The target was a MalT-like TPR region domain-containing protein from Sphaerobolus stellatus, possibly a single domain of it: MCQDQLEDAEKSFQDALELHKQAQDVLGQANDLRKLGELYMHRDQLEEAEKNFQDALELHKQAQSVIGKANDLWDLGRLYMCQHQLEEAEKSLQDALELYEQAQSVLGQANTHYDLGRLYMCCDQNNQAENSLNTALALYKQINMQIYEASVLELLSQLEIHNIN

The starting design was a 72-residue minibinder: MTKAEYHAILRVKLVAAQKRLADLIKAMRELSADIVSDGSNLKERHATLDELNSDVFDTQEYIEFYKRELAK

Predicted structure:
Amino acid sequence: MCQDQLEDAEKSFQDALELHKQAQDVLGQANDLRKLGELYMHRDQLEEAEKNFQDALELHKQAQSVIGKANDLWDLGRLYMCQHQLEEAEKSLQDALELYEQAQSVLGQANTHYDLGRLYMCCDQNNQAENSLNTALALYKQINMQIYEASVLELLSQLEIHNIN
Amino acid sequence: MTKAEYHAILRVKLVAAQKRLADLIKAMRELSADIVSDGSNLKERHATLDELNSDVFDTQEYIEFYKRELAK
Repeated sequence: MCQDQLEDAEKSFQDALELHKQAQDVLGQANDLRKLGELYMHRDQLEEAEKNFQDALELHKQAQSVIGKANDLWDLGRLYMCQHQLEEAEKSLQDALELYEQAQSVLGQANTHYDLGRLYMCCDQNNQAENSLNTALALYKQINMQIYEASVLELLSQLEIHNIN
Repeated sequence: MTKAEYHAILRVKLVAAQKRLADLIKAMRELSADIVSDGSNLKERHATLDELNSDVFDTQEYIEFYKRELAK
């Protein structure tokens, strides 16, 4: 994405945020902040990304949105992985997983197990990585997301373990 | 606005959001299968898949909200 497209996207999300504030739409505000956080993460502005994800999380708590909180924690977990803050990443991803389970979001659970698998590989915790990746594989198969299944199988192949579990 | 009128609006929004969610999931499955069978345009198709994923999350959150409001 070129610099002009990123500046246009940022302005669009900021304009949406202002309109949602005027409308007192807490969910809208939280989702605008999450999208700004994703944009800042893409631009490698990791401090701004974290602030926006934390602000979104607070608003999702106010709105009592289980899925919204899970999404923000998932984004924070991925951000902490980028920063090599692996303990913080694991905490955020585990918290997101509990909320996605509560909300019965199969896609959210699968994505979170996939990222936990990646995290455990980085920590050389191969048994936990295998367990997480096998869980993600089963969930992606359940919802028929073939490209994500292929991604999981690639990581399992890197662990040099059998896919017979 | 009365509670009954508010709930009627929420039911319409809930039905629309549930249909949108089903359409998004179908689009993700189709694109996912297409990427696996034909590896062309991987960067653009992965970006589209990421957008669909984000739309799924947003739509699921609004469904959760509408259901919670209707339970009041």

Two binder helices met the target. On helix 1, M28, R29, S32, I35 and V36 lay along target residues I143 to I147, and early in helix 2, H46 and L49 touched target I147 and Y148. Midway along helix 2, F57 rested against target N71, W74 and G108, D58 formed salt bridges with target R34 and K35, and E61 hydrogen-bonded to target N31, H60 and S65. Binder Y62 and F65 covered target L27, while binder E64 and R68 engaged the backbone of target residues A63 to I67.

Every structure and effect on binding described here was computed, and none was measured in an experiment. Each candidate was made from, and compared with, the best design up to that point, called the parent sequence.

## Candidate 1: D58A, E61F

Together, D58A and E61F were predicted to weaken binding greatly. The model could not place this binder reliably, so its new contacts were unknown. Alanine had no charge to offer target R34 and K35, and phenylalanine could not replace the hydrogen bonds to target N31, H60 and S65. Either loss could have been responsible.

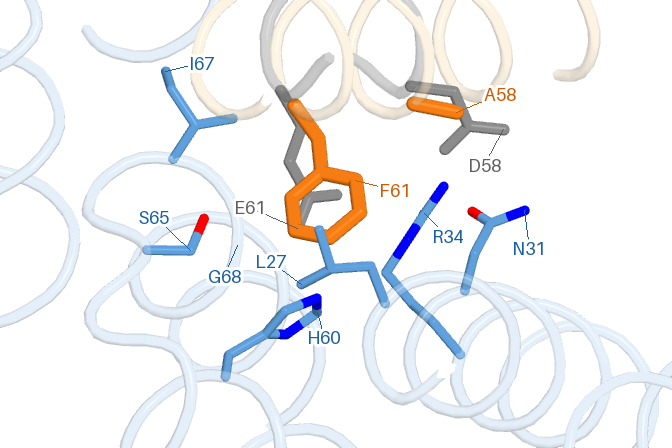
Binder edits E61F and D58A, with old side chains gray and new ones orange, beside target residues in blue, including N31, R34, H60 and S65. The close-ups each come from a single predicted structure, whose polar contacts are dashed; only those that persist from model to model count as bonds in the text.

## Candidate 2: V36Y, L49Y, D58N

With V36Y, L49Y and D58N, the design was far less likely to bind, by the model. Binder N58 hydrogen-bonded to target R34 but, being neutral, formed no salt bridge. Binder Y36 lost the valine's hold on target Q146 and I147, while binder Y49 touched target I147 as well as Y148. Lost charge and added bulk were both plausible causes.

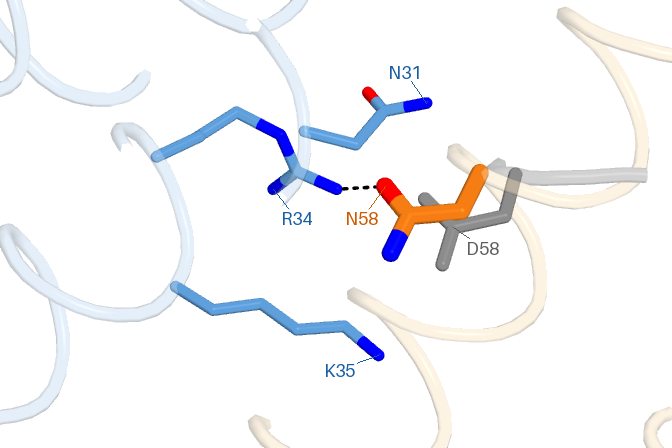
Binder edit D58N with target N31, R34 and K35.

## Candidate 3: E61D, Y62R, R68K

The edits E61D, Y62R and R68K left predicted binding about the same. Although shorter, binder D61 kept the hydrogen bonds to target N31, H60 and S65. Binder R62 exchanged contact with target L27 for a salt bridge to target D25, and binder K68 still reached the backbone of target Q64. Gains and losses may have balanced, and the parent sequence stayed.

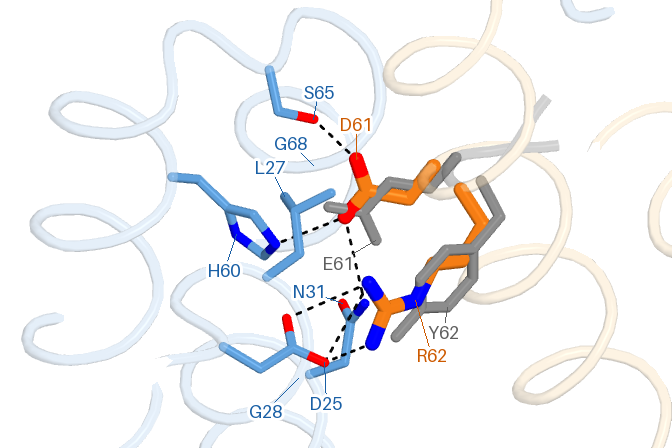
Binder edits E61D and Y62R near target D25, L27, N31, H60 and S65.

## Candidate 4: L49F, E64I

Combining L49F with E64I sharply weakened predicted binding. No dependable arrangement of the complex emerged. In the parent sequence, E64 accepted hydrogen bonds from target S65 and the backbone of target V66 and I67, which an isoleucine side chain cannot do. The larger ring at binder position 49, beside target Y148, may also have contributed.

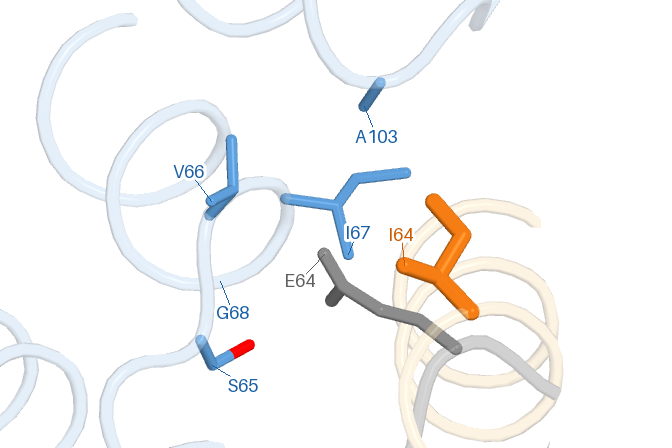
Binder edit E64I beside target S65, V66 and I67.

## Candidate 5: N53S, E64Y

The model rated the pair N53S and E64Y as less likely to bind. Binder S53, like the asparagine before it, only grazed target L107 and Y148. Binder Y64 leaned on target I67 but lost the glutamate's hydrogen bonds. Exposed backbone amides at the start of a helix suit a carboxylate, which may explain why tyrosine seemed a poor substitute here.

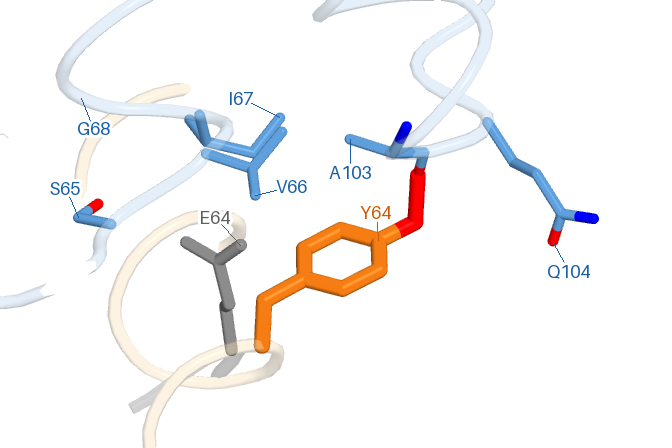
Binder edit E64Y with target S65, V66, I67 and their neighbours.

## Candidate 6: V36L

On its own, V36L made no appreciable difference to predicted binding. Leucine touched target Q146 and I147 just as valine had. This helix 1 position apparently had room for a slightly larger aliphatic side chain but gained nothing from it, and the edit was not kept.

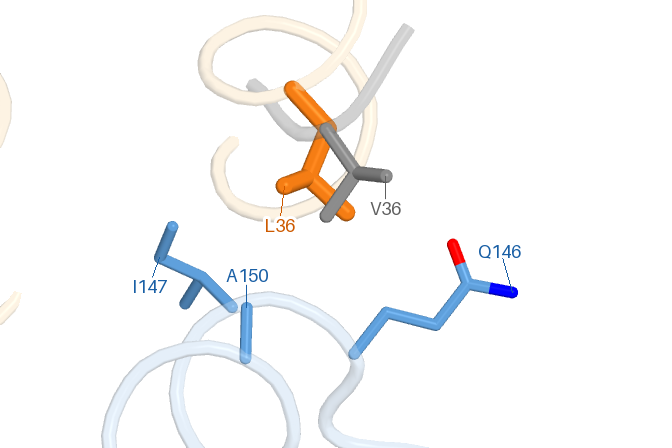
Binder edit V36L near target Q146, I147 and A150.

## Candidate 7: R68K

R68K alone gave a design about as likely to bind as the parent sequence, by the model. Near the end of helix 2, arginine had hydrogen-bonded to the backbone of target A63 and Q64. Lysine kept the bond to target Q64, which suggested that another long, positively charged donor could serve. Arginine remained in place.

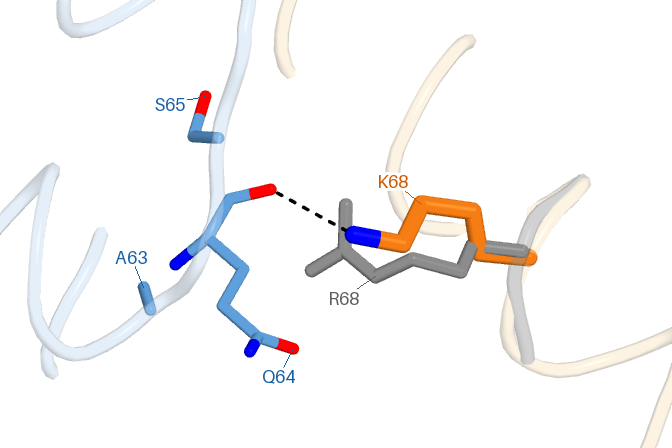
Binder edit R68K beside target A63, Q64 and S65.

## Candidate 8: R29L, S54D

Predicted binding was essentially unchanged by R29L and S54D. Binder L29 gave up the hydrogen bond to the backbone of target I143 but lay against target N144 and M145. Binder D54 gained a salt bridge with target R34 while approaching the negative charge of target E38, so attraction and repulsion may have cancelled. Neither edit was carried forward.

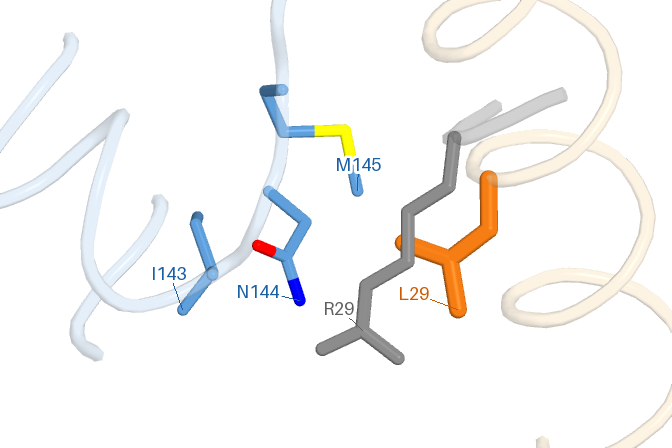
Binder edit R29L with target I143, N144 and M145.

## Candidate 9: N53Q

The single edit N53Q was predicted to strengthen binding. From helix 2, asparagine had scarcely reached target L107, N111 and Y148. Glutamine, longer by one methylene group, settled against target L107 and hydrogen-bonded to target N111 and Y148. The extra reach probably brought the same amide chemistry within bonding distance. This candidate became the parent sequence.

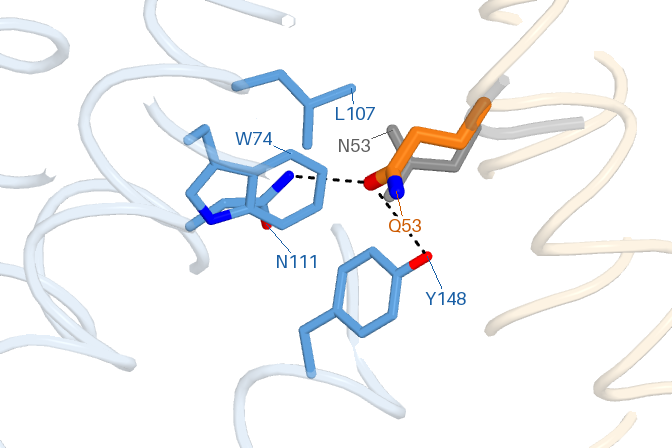
Binder edit N53Q among target W74, L107, N111 and Y148.

## Candidate 10: D58L, Q60I, E61L

Introducing D58L, Q60I and E61L made binding much less likely, by the model. The binder's position on the target could not be predicted with confidence. Leucines could supply neither the salt bridges to target R34 and K35 nor the hydrogen bonds around target N31, so these polar groups probably lost their partners. The effect of replacing binder Q60, beside target I67, could not be separated out.

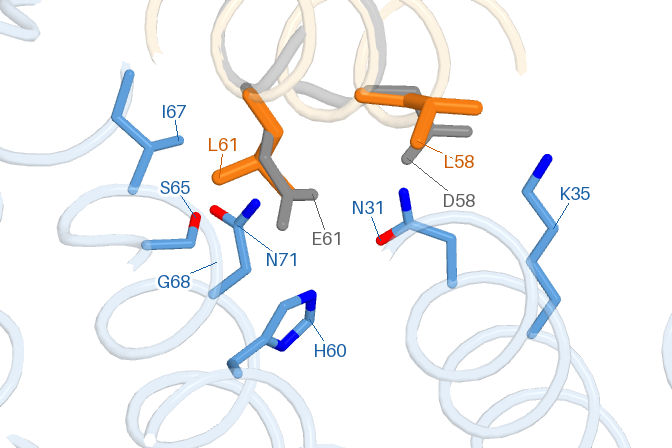
Binder edits E61L and D58L, laid onto the earlier design's pose, near target N31, K35, H60 and S65.

## Candidate 11: S32A, H46F, R68Q

S32A, H46F and R68Q brought a large drop in predicted binding. Binder A32 and F46 both still touched target I147, but alanine lacked the hydroxyl that had bonded to the backbone of target Q146 and I147. Binder Q68 only brushed target Q64, and binder Q53 lost its bond to target Y148. Losing backbone hydrogen bonds at both ends of the interface was a likely cause.

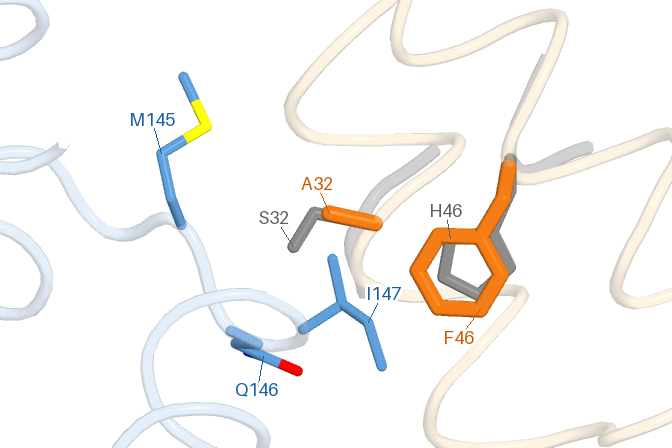
Binder edits S32A and H46F beside target M145, Q146 and I147.

## Candidate 12: I25L, R29W

The helix 1 edits I25L and R29W were predicted to weaken binding. Binder L25 made no lasting contact, while binder W29 kept interactions with target I143 and M145. Elsewhere, binder V36 came away from target Q146 and I147, and binder Q53 lost its bond to target Y148. The binder may have shifted unfavourably, though it also gained contacts nearby.

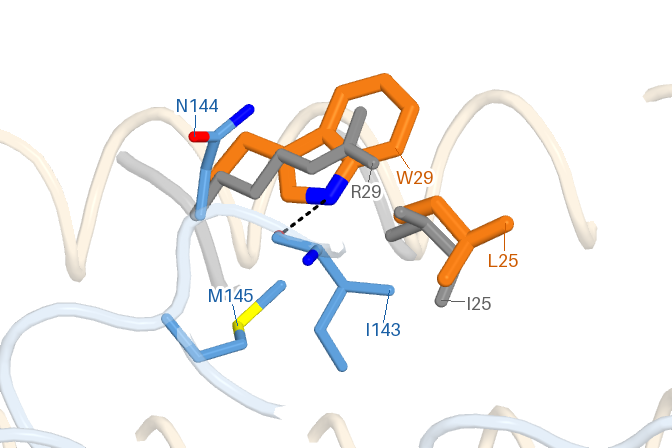
Binder edits R29W and I25L with target I143, N144 and M145.

## Candidate 13: I25F, K43S, E61D

With I25F, K43S and E61D, the design was more likely to bind, by the model. Binder F25 reached target L107 and M145, where isoleucine had only skimmed the latter. Binder S43 made no persistent contact, and binder D61 preserved the glutamate's hydrogen bonds. Binder D55 also gained a salt bridge with target K35. The ring's hydrophobic contact plausibly helped, but no edit was tested alone. All three entered the parent sequence.

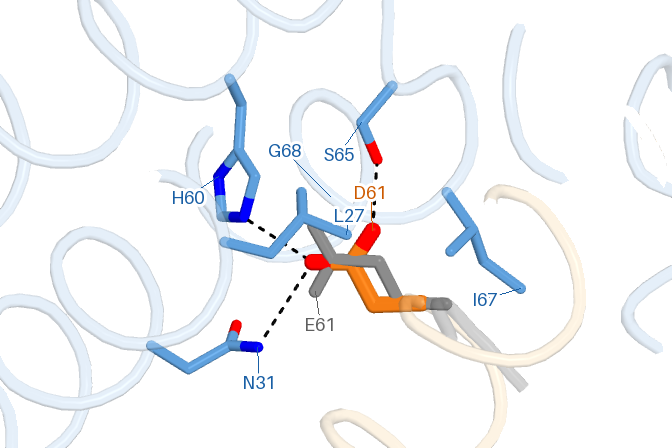
Binder edit E61D among target L27, N31, H60, S65 and I67.

## Candidate 14: V36W, L49F, D61M

The combination of V36W, L49F and D61M was predicted to weaken binding severely. Binder M61 still lay against target N31 and H60, but without the aspartate's hydrogen bonds. Binder W36 made only glancing contact, and binder D55 lost its salt bridge. Binder F49 spread across target M145, I147 and Y148, yet the added nonpolar contact apparently did not compensate.

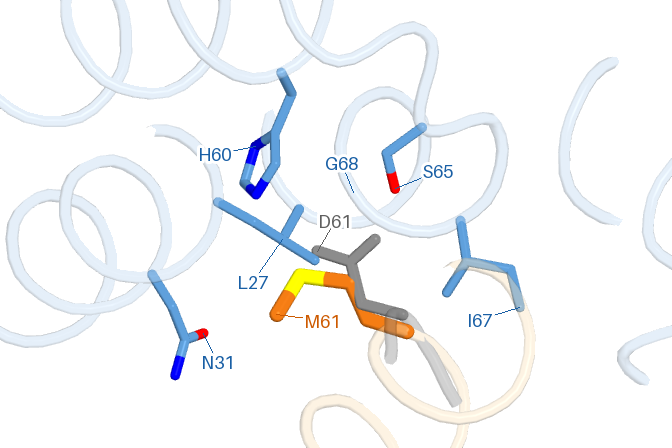
Binder edit D61M near target L27, N31, H60 and G68.

## Candidate 15: F57Y, D58Y

F57Y and D58Y made the design less likely to bind, by the model. Binder Y57 stayed against target N71 and W74 and added contacts, including a hydrogen bond to target N111. Binder Y58 touched target N31 but lost the salt bridges to target R34 and K35. That loss may have outweighed any gain, consistent with the other candidates that removed this charge.

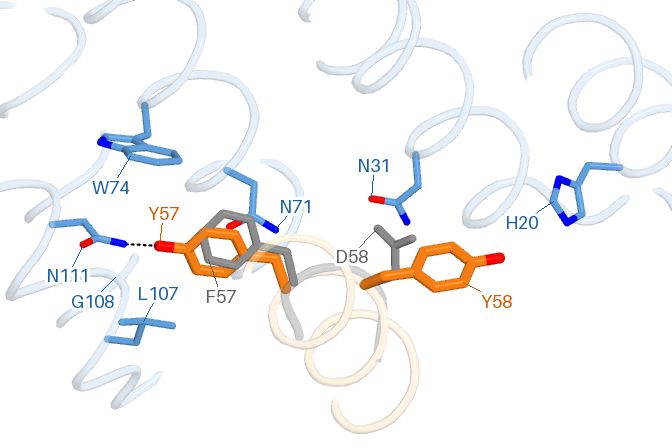
Binder edits F57Y and D58Y with target N31, N71, W74, L107 and N111.

## Candidate 16: I35M, D61S

Together, I35M and D61S were predicted to strengthen binding. Binder M35 touched target I147, as isoleucine had. Binder S61 kept contact with target L27 and the hydrogen bond to target N31, but lost the bonds to target H60 and S65. Binder R68 regained close contact with target Q64. These contacts did not clearly explain the improvement. Both edits were kept.

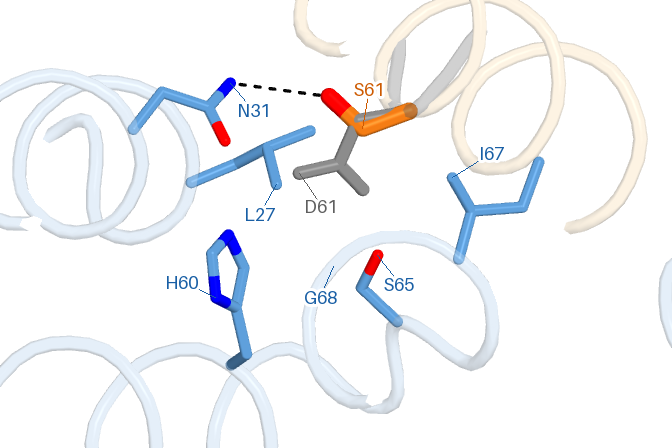
Binder edit D61S beside target L27, N31, H60 and S65.

## The resulting design

Candidate 16 was the best overall, and its sequence was: MTKAEYHAILRVKLVAAQKRLADLFKAMRELSADMVSDGSNLSERHATLDELQSDVFDTQSYIEFYKRELAK

It differed from the start by I25F, I35M, K43S, N53Q and E61S. By the model, it was far more likely to bind than the starting design, and its interface was predicted with confidence.

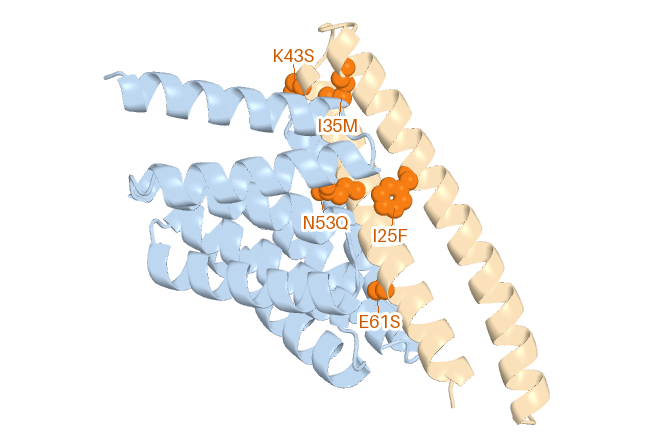
The whole final complex, with the target pale blue, the binder pale orange and side chains that differ from the start as orange spheres.

## What the predictions favoured

Along binder helix 2, the predictions favoured polar side chains matched to their partners. The clearest case, isolated by a single edit, was glutamine at 53 reaching target N111 and Y148. Combined edits pointed to aspartate at 58 for target R34 and K35, and glutamate at 64 for target S65 to I67. Binder position 61 suited a hydrogen-bonding partner for target N31, whether glutamate, aspartate or serine, and position 68 accepted arginine or lysine.

Nonpolar contacts flanked these bonds. The best design set F25 against target L107 and M145, M35 and V36 against target I147, L49 against target Y148, F57 against target W74, and Y62 and F65 against target L27. Among them, binder S32 offered a small hydroxyl to the backbone of target Q146 and I147.

The predictions argued against removing the binder's charge at 58, placing hydrophobic or aromatic side chains at 61 or 64, introducing aromatic rings at 36 or 49, and giving up the backbone hydrogen bonds from 32 and 68 together. Each warning came from candidates with several edits, but the shared pattern was that extra bulk did not make up for a lost polar partner.